Binding a bacterial STAS domain-containing protein with a minibinder

A proline at the start of a helix is the landmark of this site on the target, a bacterial STAS domain-containing protein. The site runs along that helix and across a short strand to another helix.

The target sequence is: MRGQIPILRIGPTLLTTVHIDLRDAVADAFQEDVLEAIEKTGSTGLLIDISGLDTVDSYVARIVAETGRMAKLMGTSTVLVGMRPEVSATLIRMGYAMEGVRTALNVDDGLELLGHVVPKRRGT

The 67-residue helical binder starts as: SEEEELLRRLTKGASEGQREYARQVLAAAKRLGVEITPQVIRQSVLIGLDVYGIHSERYEALKARVQ

Predicted starting complex, target first:
Amino acid sequence: MRGQIPILRIGPTLLTTVHIDLRDAVADAFQEDVLEAIEKTGSTGLLIDISGLDTVDSYVARIVAETGRMAKLMGTSTVLVGMRPEVSATLIRMGYAMEGVRTALNVDDGLELLGHVVPKRRGT
Amino acid sequence: SEEEELLRRLTKGASEGQREYARQVLAAAKRLGVEITPQVIRQSVLIGLDVYGIHSERYEALKARVQ
């Protein structure tokens, strides 16, 4: 199950796009891959893009939050991007909060939130 | 509507993107069969503030007021 969810490096930040269900062995492998990548690269930021997921249940949400918390212990800040309104509504239905992980609209906004140097283009 | 009025009041001072996202969350919640209560509307607003949140003192003040 290792390597099923690719992790890319963008400067000091890791980007991973999750488009398959994070369950059981896949979820464990994902967390191990992320933590290994942080350790190996020394990255200070982690972007998790879930724009490809139609729904996110409480299990997947917990895995994302746990991954963010583990990354924080290693000195890495995590931002969740691409959370569609349908996903947000599902989390409200379940009474679940995404603690320990910040959110942004997309990758560009997530990078800005992490403090990367991004040329100002939203105020033109 | 009663929902739109409460949403509008809770998002006073928020950006158009934040308000629109919250509205879309409520619409999705209705499609999922969620009962729309004032609590659900508040949660939808809070998520919208976070998703479009360029973190600033204004944004944090808006979040505190909604909670």

Every structure and outcome here comes from comparing computed models, and none is measured. Residues numbered 83 and above are the target's, and the lower numbers are the binder's. Each variant is compared with the parent, the best design so far, and its swaps carry forward only if it becomes the new parent.

1. The first variant pairs Y21S with A28Y in the binder's second helix. Y21 hydrogen-bonds to the target's M83 backbone and to S88 while resting on P85, and A28 touches E86. Following these swaps, the complex is predicted to be far less stable. No reliable pose emerges. Serine is probably too short to do the tyrosine's work, though the added bulk at 28 may also count.

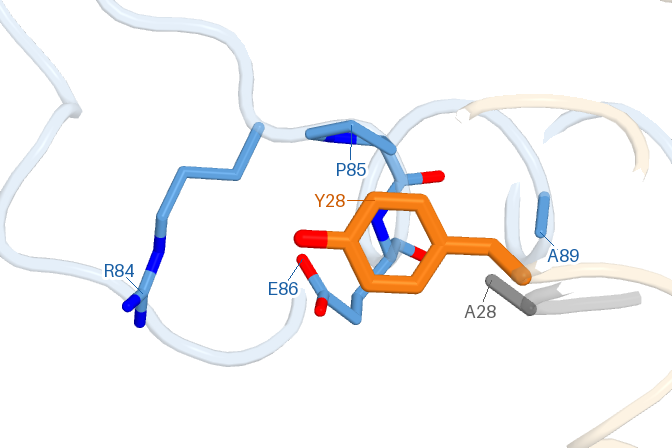
A28Y is overlaid on the parent's pose near target R84, P85, E86 and A89, with the old side chain gray, the new one orange and target residues blue. In every panel, a dashed line is a polar contact in that particular model; the text goes by what most predictions agree on, which may be fewer bonds.

2. Y21E replaces the same ring over P85, and I47W replaces a third-helix residue lying against target S88 and I92. With this pair, modelled binding drops steeply. The binder's placement becomes uncertain, plausibly because a charge sits poorly against proline or because tryptophan overfills the isoleucine's space.

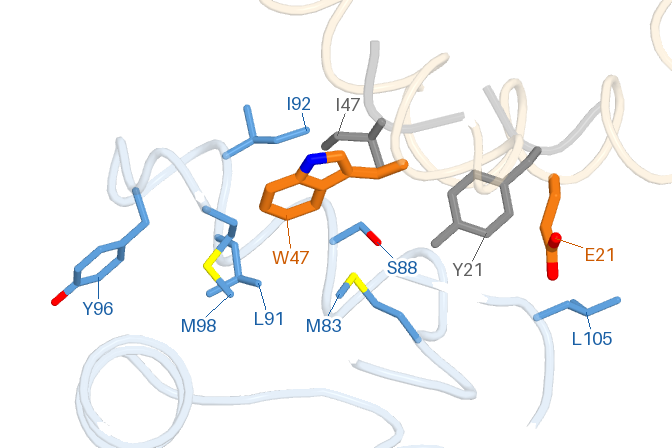
I47W and Y21E are shown among target residues including M83, S88, L91 and I92.

3. Q43V and H55W alter third-helix residues that touch target I92 and L113, respectively. The complex bearing them is predicted to be much looser than the parent's. With no dependable pose, the cause stays open, but adding hydrophobic side chains opposite hydrophobic ones is evidently not enough.

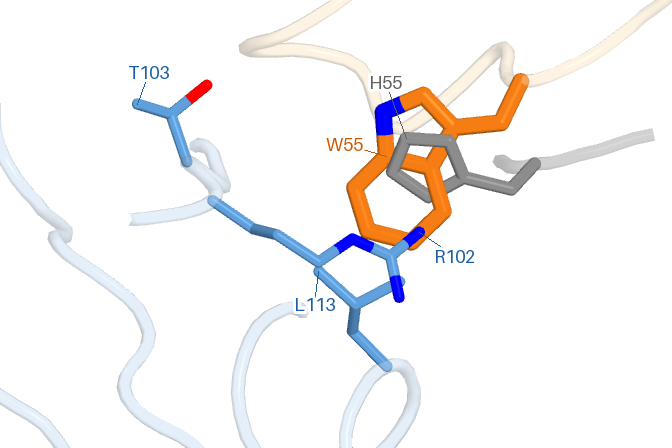
H55W is overlaid on the parent's pose beside target R102, T103 and L113.

4. Y21D exchanges the ring on P85 for a short acid, and V40T adds a hydroxyl where valine meets target I92. Under this variant, interaction is expected to be strongly disfavored. The model finds no settled arrangement. Both swaps bring polar groups to nonpolar contacts, where shedding water is probably costly.

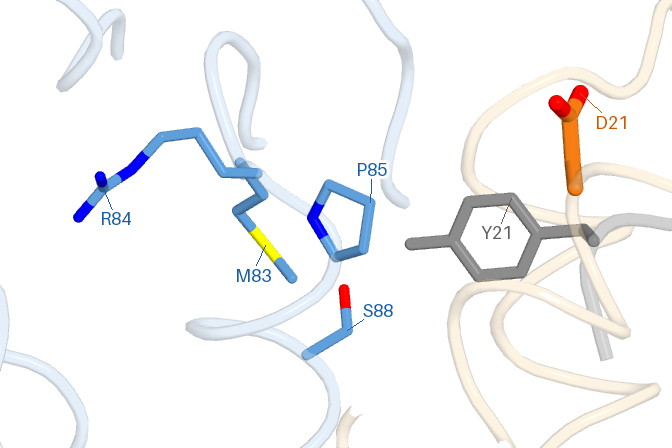
Y21D is shown with target M83, R84, P85 and S88.

5. R31K changes an arginine that forms a salt bridge with target E86, and S44A changes a serine that grazes I92. The predicted effect on binding is favorable, and this variant becomes the parent. K31 holds no lasting contact, so the salt bridge appears dispensable. A44 still only grazes I92. Alanine may steady the helix or better suit its nonpolar neighbor, but the contacts do not explain the gain.

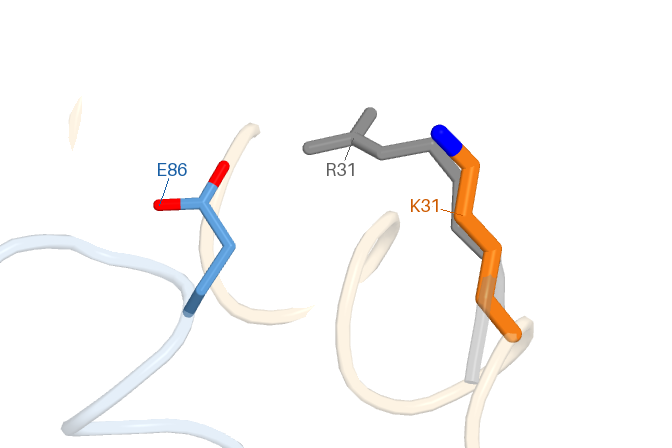
R31K is shown beside target E86.

6. Y21W enlarges the ring that bonds to M83 and S88 and lies against R84 and P85. L32D replaces a leucine touching target A89, T90 and R93. Following these swaps, the computed complex is far less stable. Its geometry is unresolved. Tryptophan lacks the tyrosine's hydroxyl, and aspartate lacks the leucine's nonpolar surface, so either could be responsible.

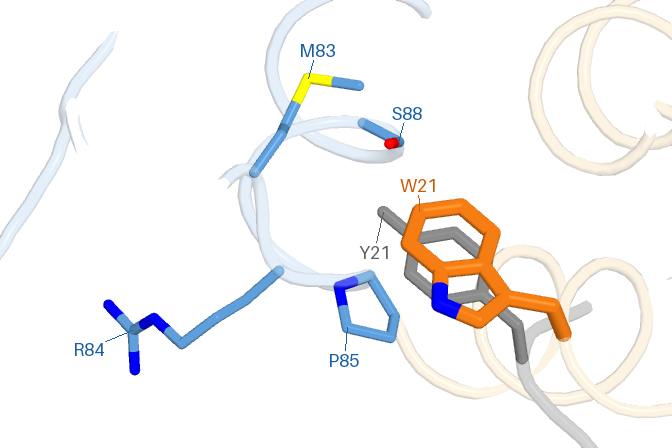
Y21W appears with target M83, R84, P85 and S88.

7. A28E, Q43K and S56N come together. A28 touches target E86, Q43 touches I92, and the loop residue S56 has no regular partner. Modelled binding rises, and all three swaps pass into the parent. E28 reaches P85 as well as E86, despite the like charge, while K43 stays on I92 and N56 remains free. Elsewhere, binder I54 gains E112 and L113, and H55 trades L113 for a hydrogen bond to D109. The wider contact may outweigh the repulsion, though no single swap can be credited.

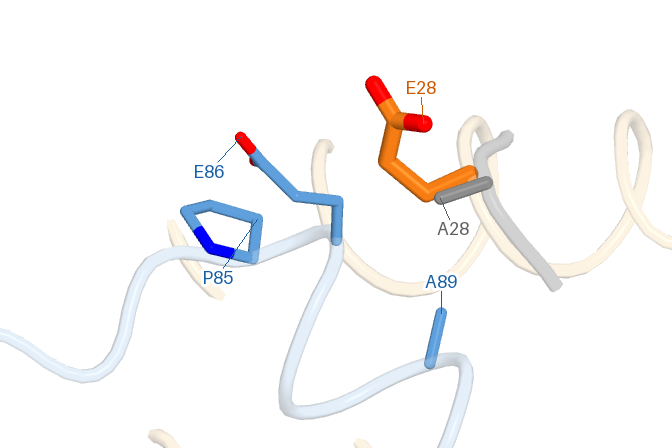
A28E is shown with target P85, E86 and A89.

8. Y21F removes the hydroxyl from the residue bonded to M83 and S88, A44I enlarges a residue grazing I92, and I54H replaces one lying against target D109, E112 and L113. The resulting complex is predicted to be much looser. F21 rests on R84 and P85 without either hydrogen bond. I44 meets I92 while K43 loses it, H54 misses E112, and H55 packs less against D109. The lost hydrogen bonds are a likely cause, although all three sites change.

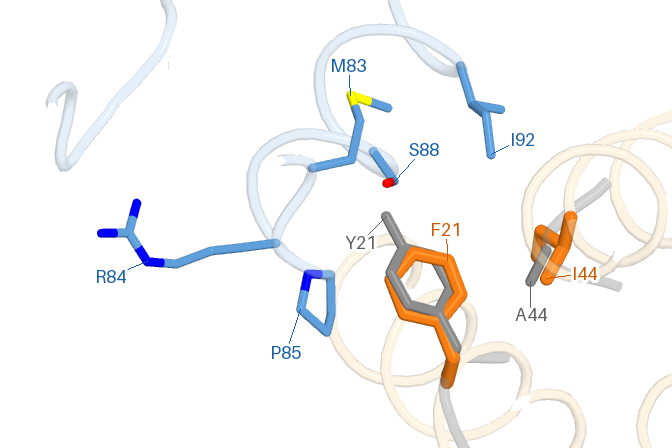
Y21F and A44I are shown with target M83, R84, P85, S88 and I92.

9. V34R alters a binder loop residue resting on target R93, and I47S shortens the side chain covering S88 and I92. Under this variant, interaction is expected to be heavily disfavored. R34 only brushes I92 and R93, and S47 scarcely reaches S88. Y21 gains contact with R84, but binder residues 28, 32 and 54 each lose a partner. Thinner nonpolar packing probably hurts, as may bringing two arginines together.

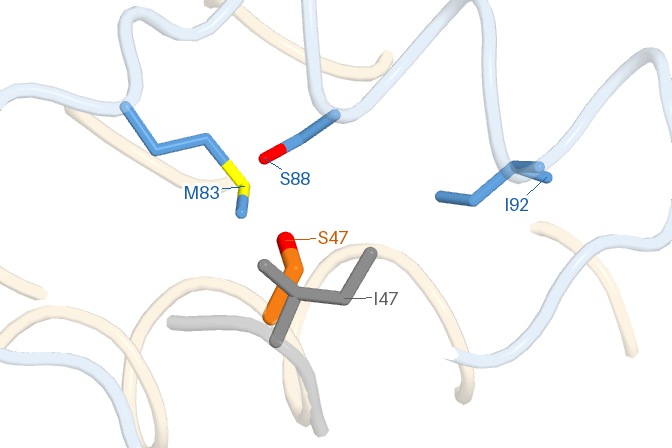
I47S is shown with target M83, S88 and I92.

10. K43E reverses a charge beside target I92, and I54Q makes the residue on D109, E112 and L113 polar. The computed effect on binding is unfavorable. E43 still touches I92, whereas Q54 has no stable contact and H55 shifts from D109 to L113. Lost packing at 54 is the more visible explanation, but the charge reversal may contribute.

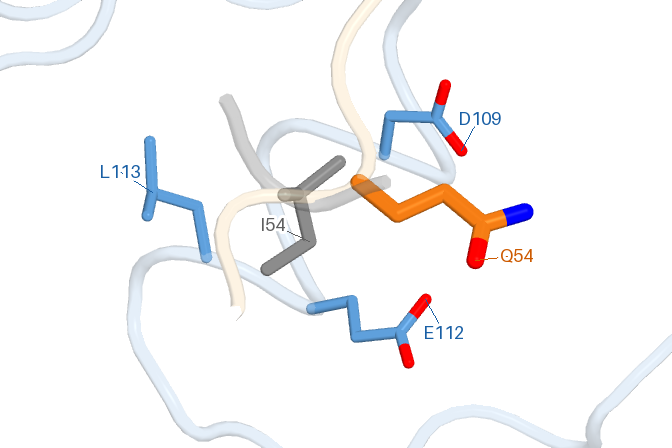
I54Q is shown facing target D109, E112 and L113.

11. V51N replaces a valine that lies on target L105 and shares a backbone hydrogen bond with it. I54E puts an acid where isoleucine meets D109, E112 and L113. Following these swaps, the modelled complex is much less stable. N51 bonds to T103 but gives up L105, E54 disengages, and H55 again leaves D109. The new bond probably cannot repay the lost packing, and the target's acids may repel E54.

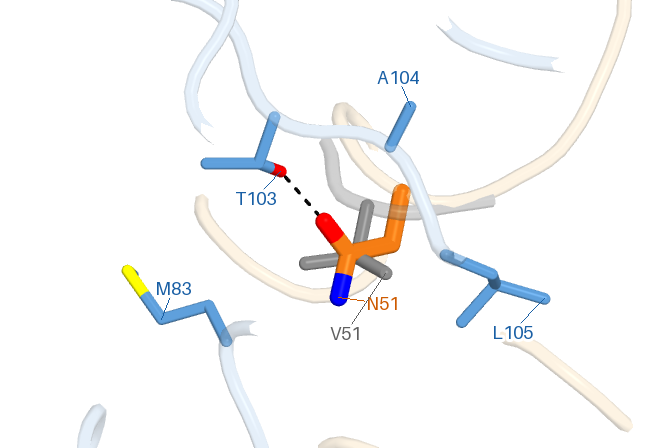
V51N is shown with target M83, T103, A104 and L105.

12. V25I enlarges a residue nestled among target P85, S88 and A89, while E28A trims the glutamate touching P85 and E86. Predicted binding drops sharply. I25 keeps the same partners, A28 loses P85, and the distant I54 loses D109, E112 and L113. A small change in fit at the second helix may tilt the binder enough to lift its other edge.

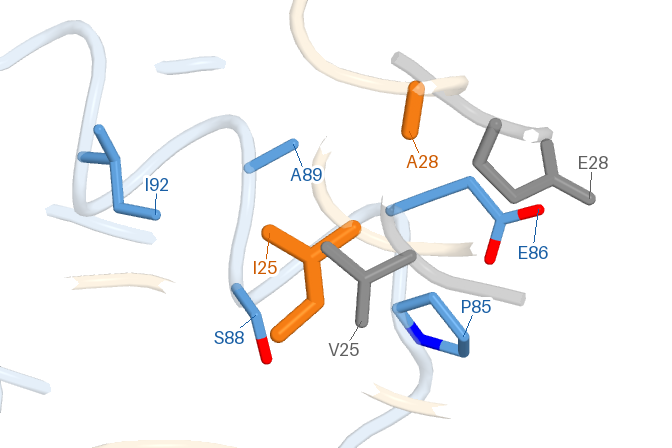
V25I and E28A are shown with target P85, E86, S88, A89 and I92.

13. G53S, in the third helix, and E57P, in the following loop, change residues with no persistent target contact. The complex bearing them is predicted to be tighter, and this variant becomes the parent. S53 hydrogen-bonds to target R102, while P57 stays off the target. Binder D50 gains a salt bridge to R102 and hydrogen bonds to the backbone and side chain of T103, although packing is lost between L32 and T90 and between H55 and D109. Both swaps restrict backbone motion, which may help organize this polar network.

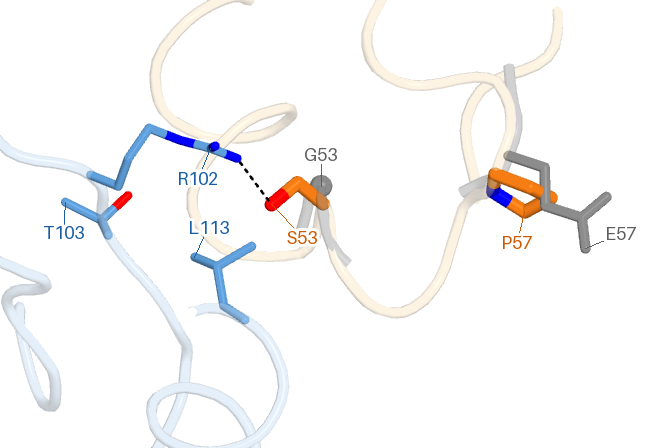
G53S and E57P are shown with target R102, T103 and L113.

14. V25Y and A44W put large rings in place of the valine against P85, S88 and A89 and the alanine skimming I92. Under this variant, interaction is expected to be strongly disfavored. No trustworthy pose results. The likeliest reading is crowding, with one or both rings holding the binder away from the target helix.

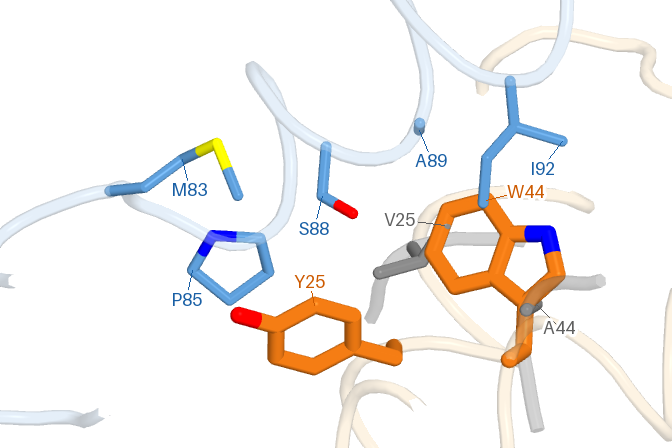
V25Y and A44W appear with target M83, P85, S88, A89 and I92.

15. L32V shortens the leucine on target A89, and D50I replaces the aspartate bonded to R102 and T103. The predicted effect on binding is highly unfavorable. The binder has no well-defined position. Isoleucine cannot supply the salt bridge or side-chain hydrogen bonds, which probably matters, and valine may fall short of A89.

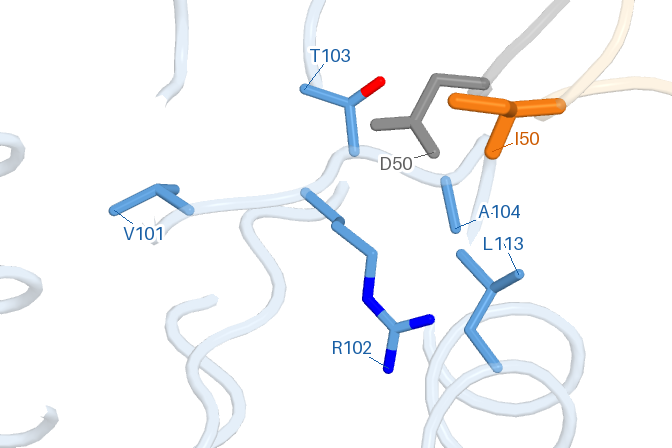
D50I is shown with target V101, R102, T103, A104 and L113.

16. E28H changes the acid touching target P85 and E86, and V40F enlarges a residue on I92. Following these swaps, the computed complex is about equally stable, so the parent stays. H28 and F40 keep the same partners, and the like-charge pairing with E86 disappears. Both positions seem to have room for a ring, unless a gain at one masks a loss at the other.

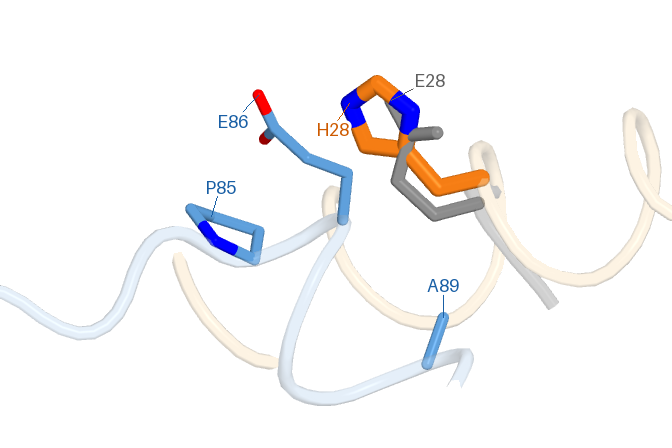
E28H is shown with target P85, E86 and A89.

17. Y21A removes the ring that engages M83, P85 and S88, and D50N neutralizes the acid that engages R102 and T103. With this pair, modelled binding falls a long way. The pose is too uncertain to read. Asparagine keeps the aspartate's shape but cannot form its salt bridge, so the variant probably weakens two separate attachments at once.

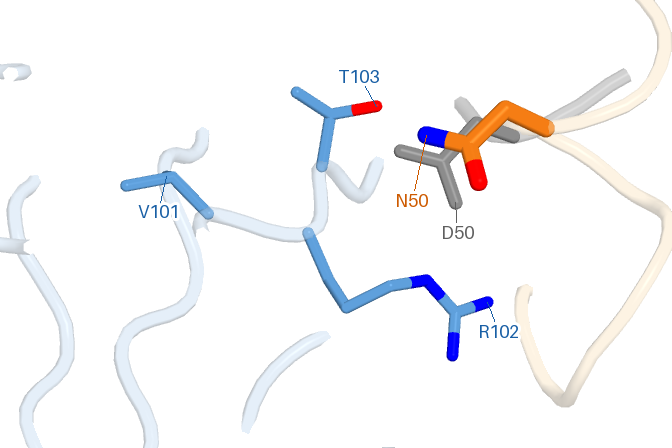
D50N is overlaid on the parent's pose beside target V101, R102 and T103.

18. V25L, L32E and D50L alter the valine against P85, S88 and A89, the leucine on A89, and the aspartate at R102 and T103. This complex is predicted to be far looser than the parent's. No clear binding mode appears. Crowding at 25, a charge on a nonpolar contact at 32 and lost polar bonds at 50 are all plausible causes.

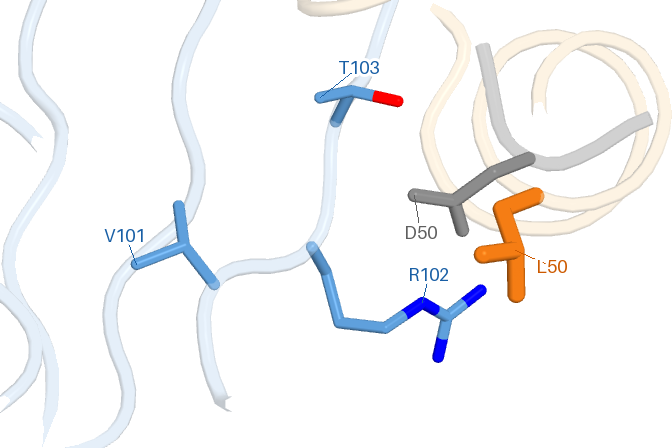
D50L is overlaid on the parent's pose near target V101, R102 and T103.

19. V40Y replaces the valine on target I92, and I54R replaces the isoleucine against D109, E112 and L113. Under this variant, interaction is expected to be greatly disfavored. Yet Y40 keeps I92 and hydrogen-bonds to the A89 backbone, while R54 forms salt bridges with D109 and E112 and loses only L113. These contacts do not readily explain so large a drop. Perhaps the new polar bonds fail to repay the cost of shedding water and leaving the leucine.

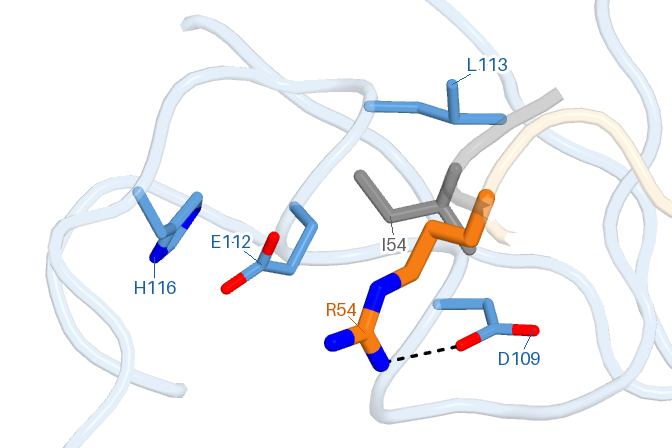
I54R is shown with target D109, E112, L113 and H116.

The best design overall is variant 13, which carries A28E, R31K, Q43K, S44A, G53S, S56N and E57P. Its interface is modelled with confidence, and it is predicted to bind far better than the starting design.

Its sequence is: SEEEELLRRLTKGASEGQREYARQVLAEAKKLGVEITPQVIRKAVLIGLDVYSIHNPRYEALKARVQ

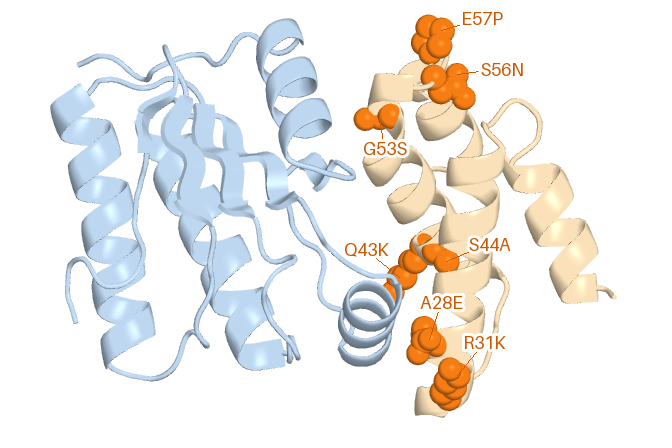
The whole final complex is shown with the target pale blue, the binder pale orange and the side chains that differ from the start as orange spheres.

Along the target helix from P85 to R93, the predictions favor a tyrosine at binder position 21, lying on the proline and hydrogen-bonding to M83 and S88. Every variant that replaces it fares far worse, although each also carries another swap. Beside it, they favor the closely fitted aliphatic side chains of V25, L32, V34 and I47, with a small residue at 44. Positions 28 and 40 appear more permissive, accepting histidine and phenylalanine together, and a salt bridge from 31 to target E86 seems unnecessary.

At the target's strand, the models favor an aspartate at binder position 50 to engage R102 and T103, a serine at 53 to bond with R102, and a valine at 51 against the adjoining L105. On the helix beyond, they favor isoleucine at 54 against D109, E112 and L113, with H55 bonding to D109. Since the swaps always come in groups, these preferences are inferences. Taken together, the predictions advise against extra bulk at 25 and 44, polar replacements at 32, 34, 47, 51 and 54, and removal of the acid at 50. They also advise against giving up fitted nonpolar contact for a new hydrogen bond or salt bridge.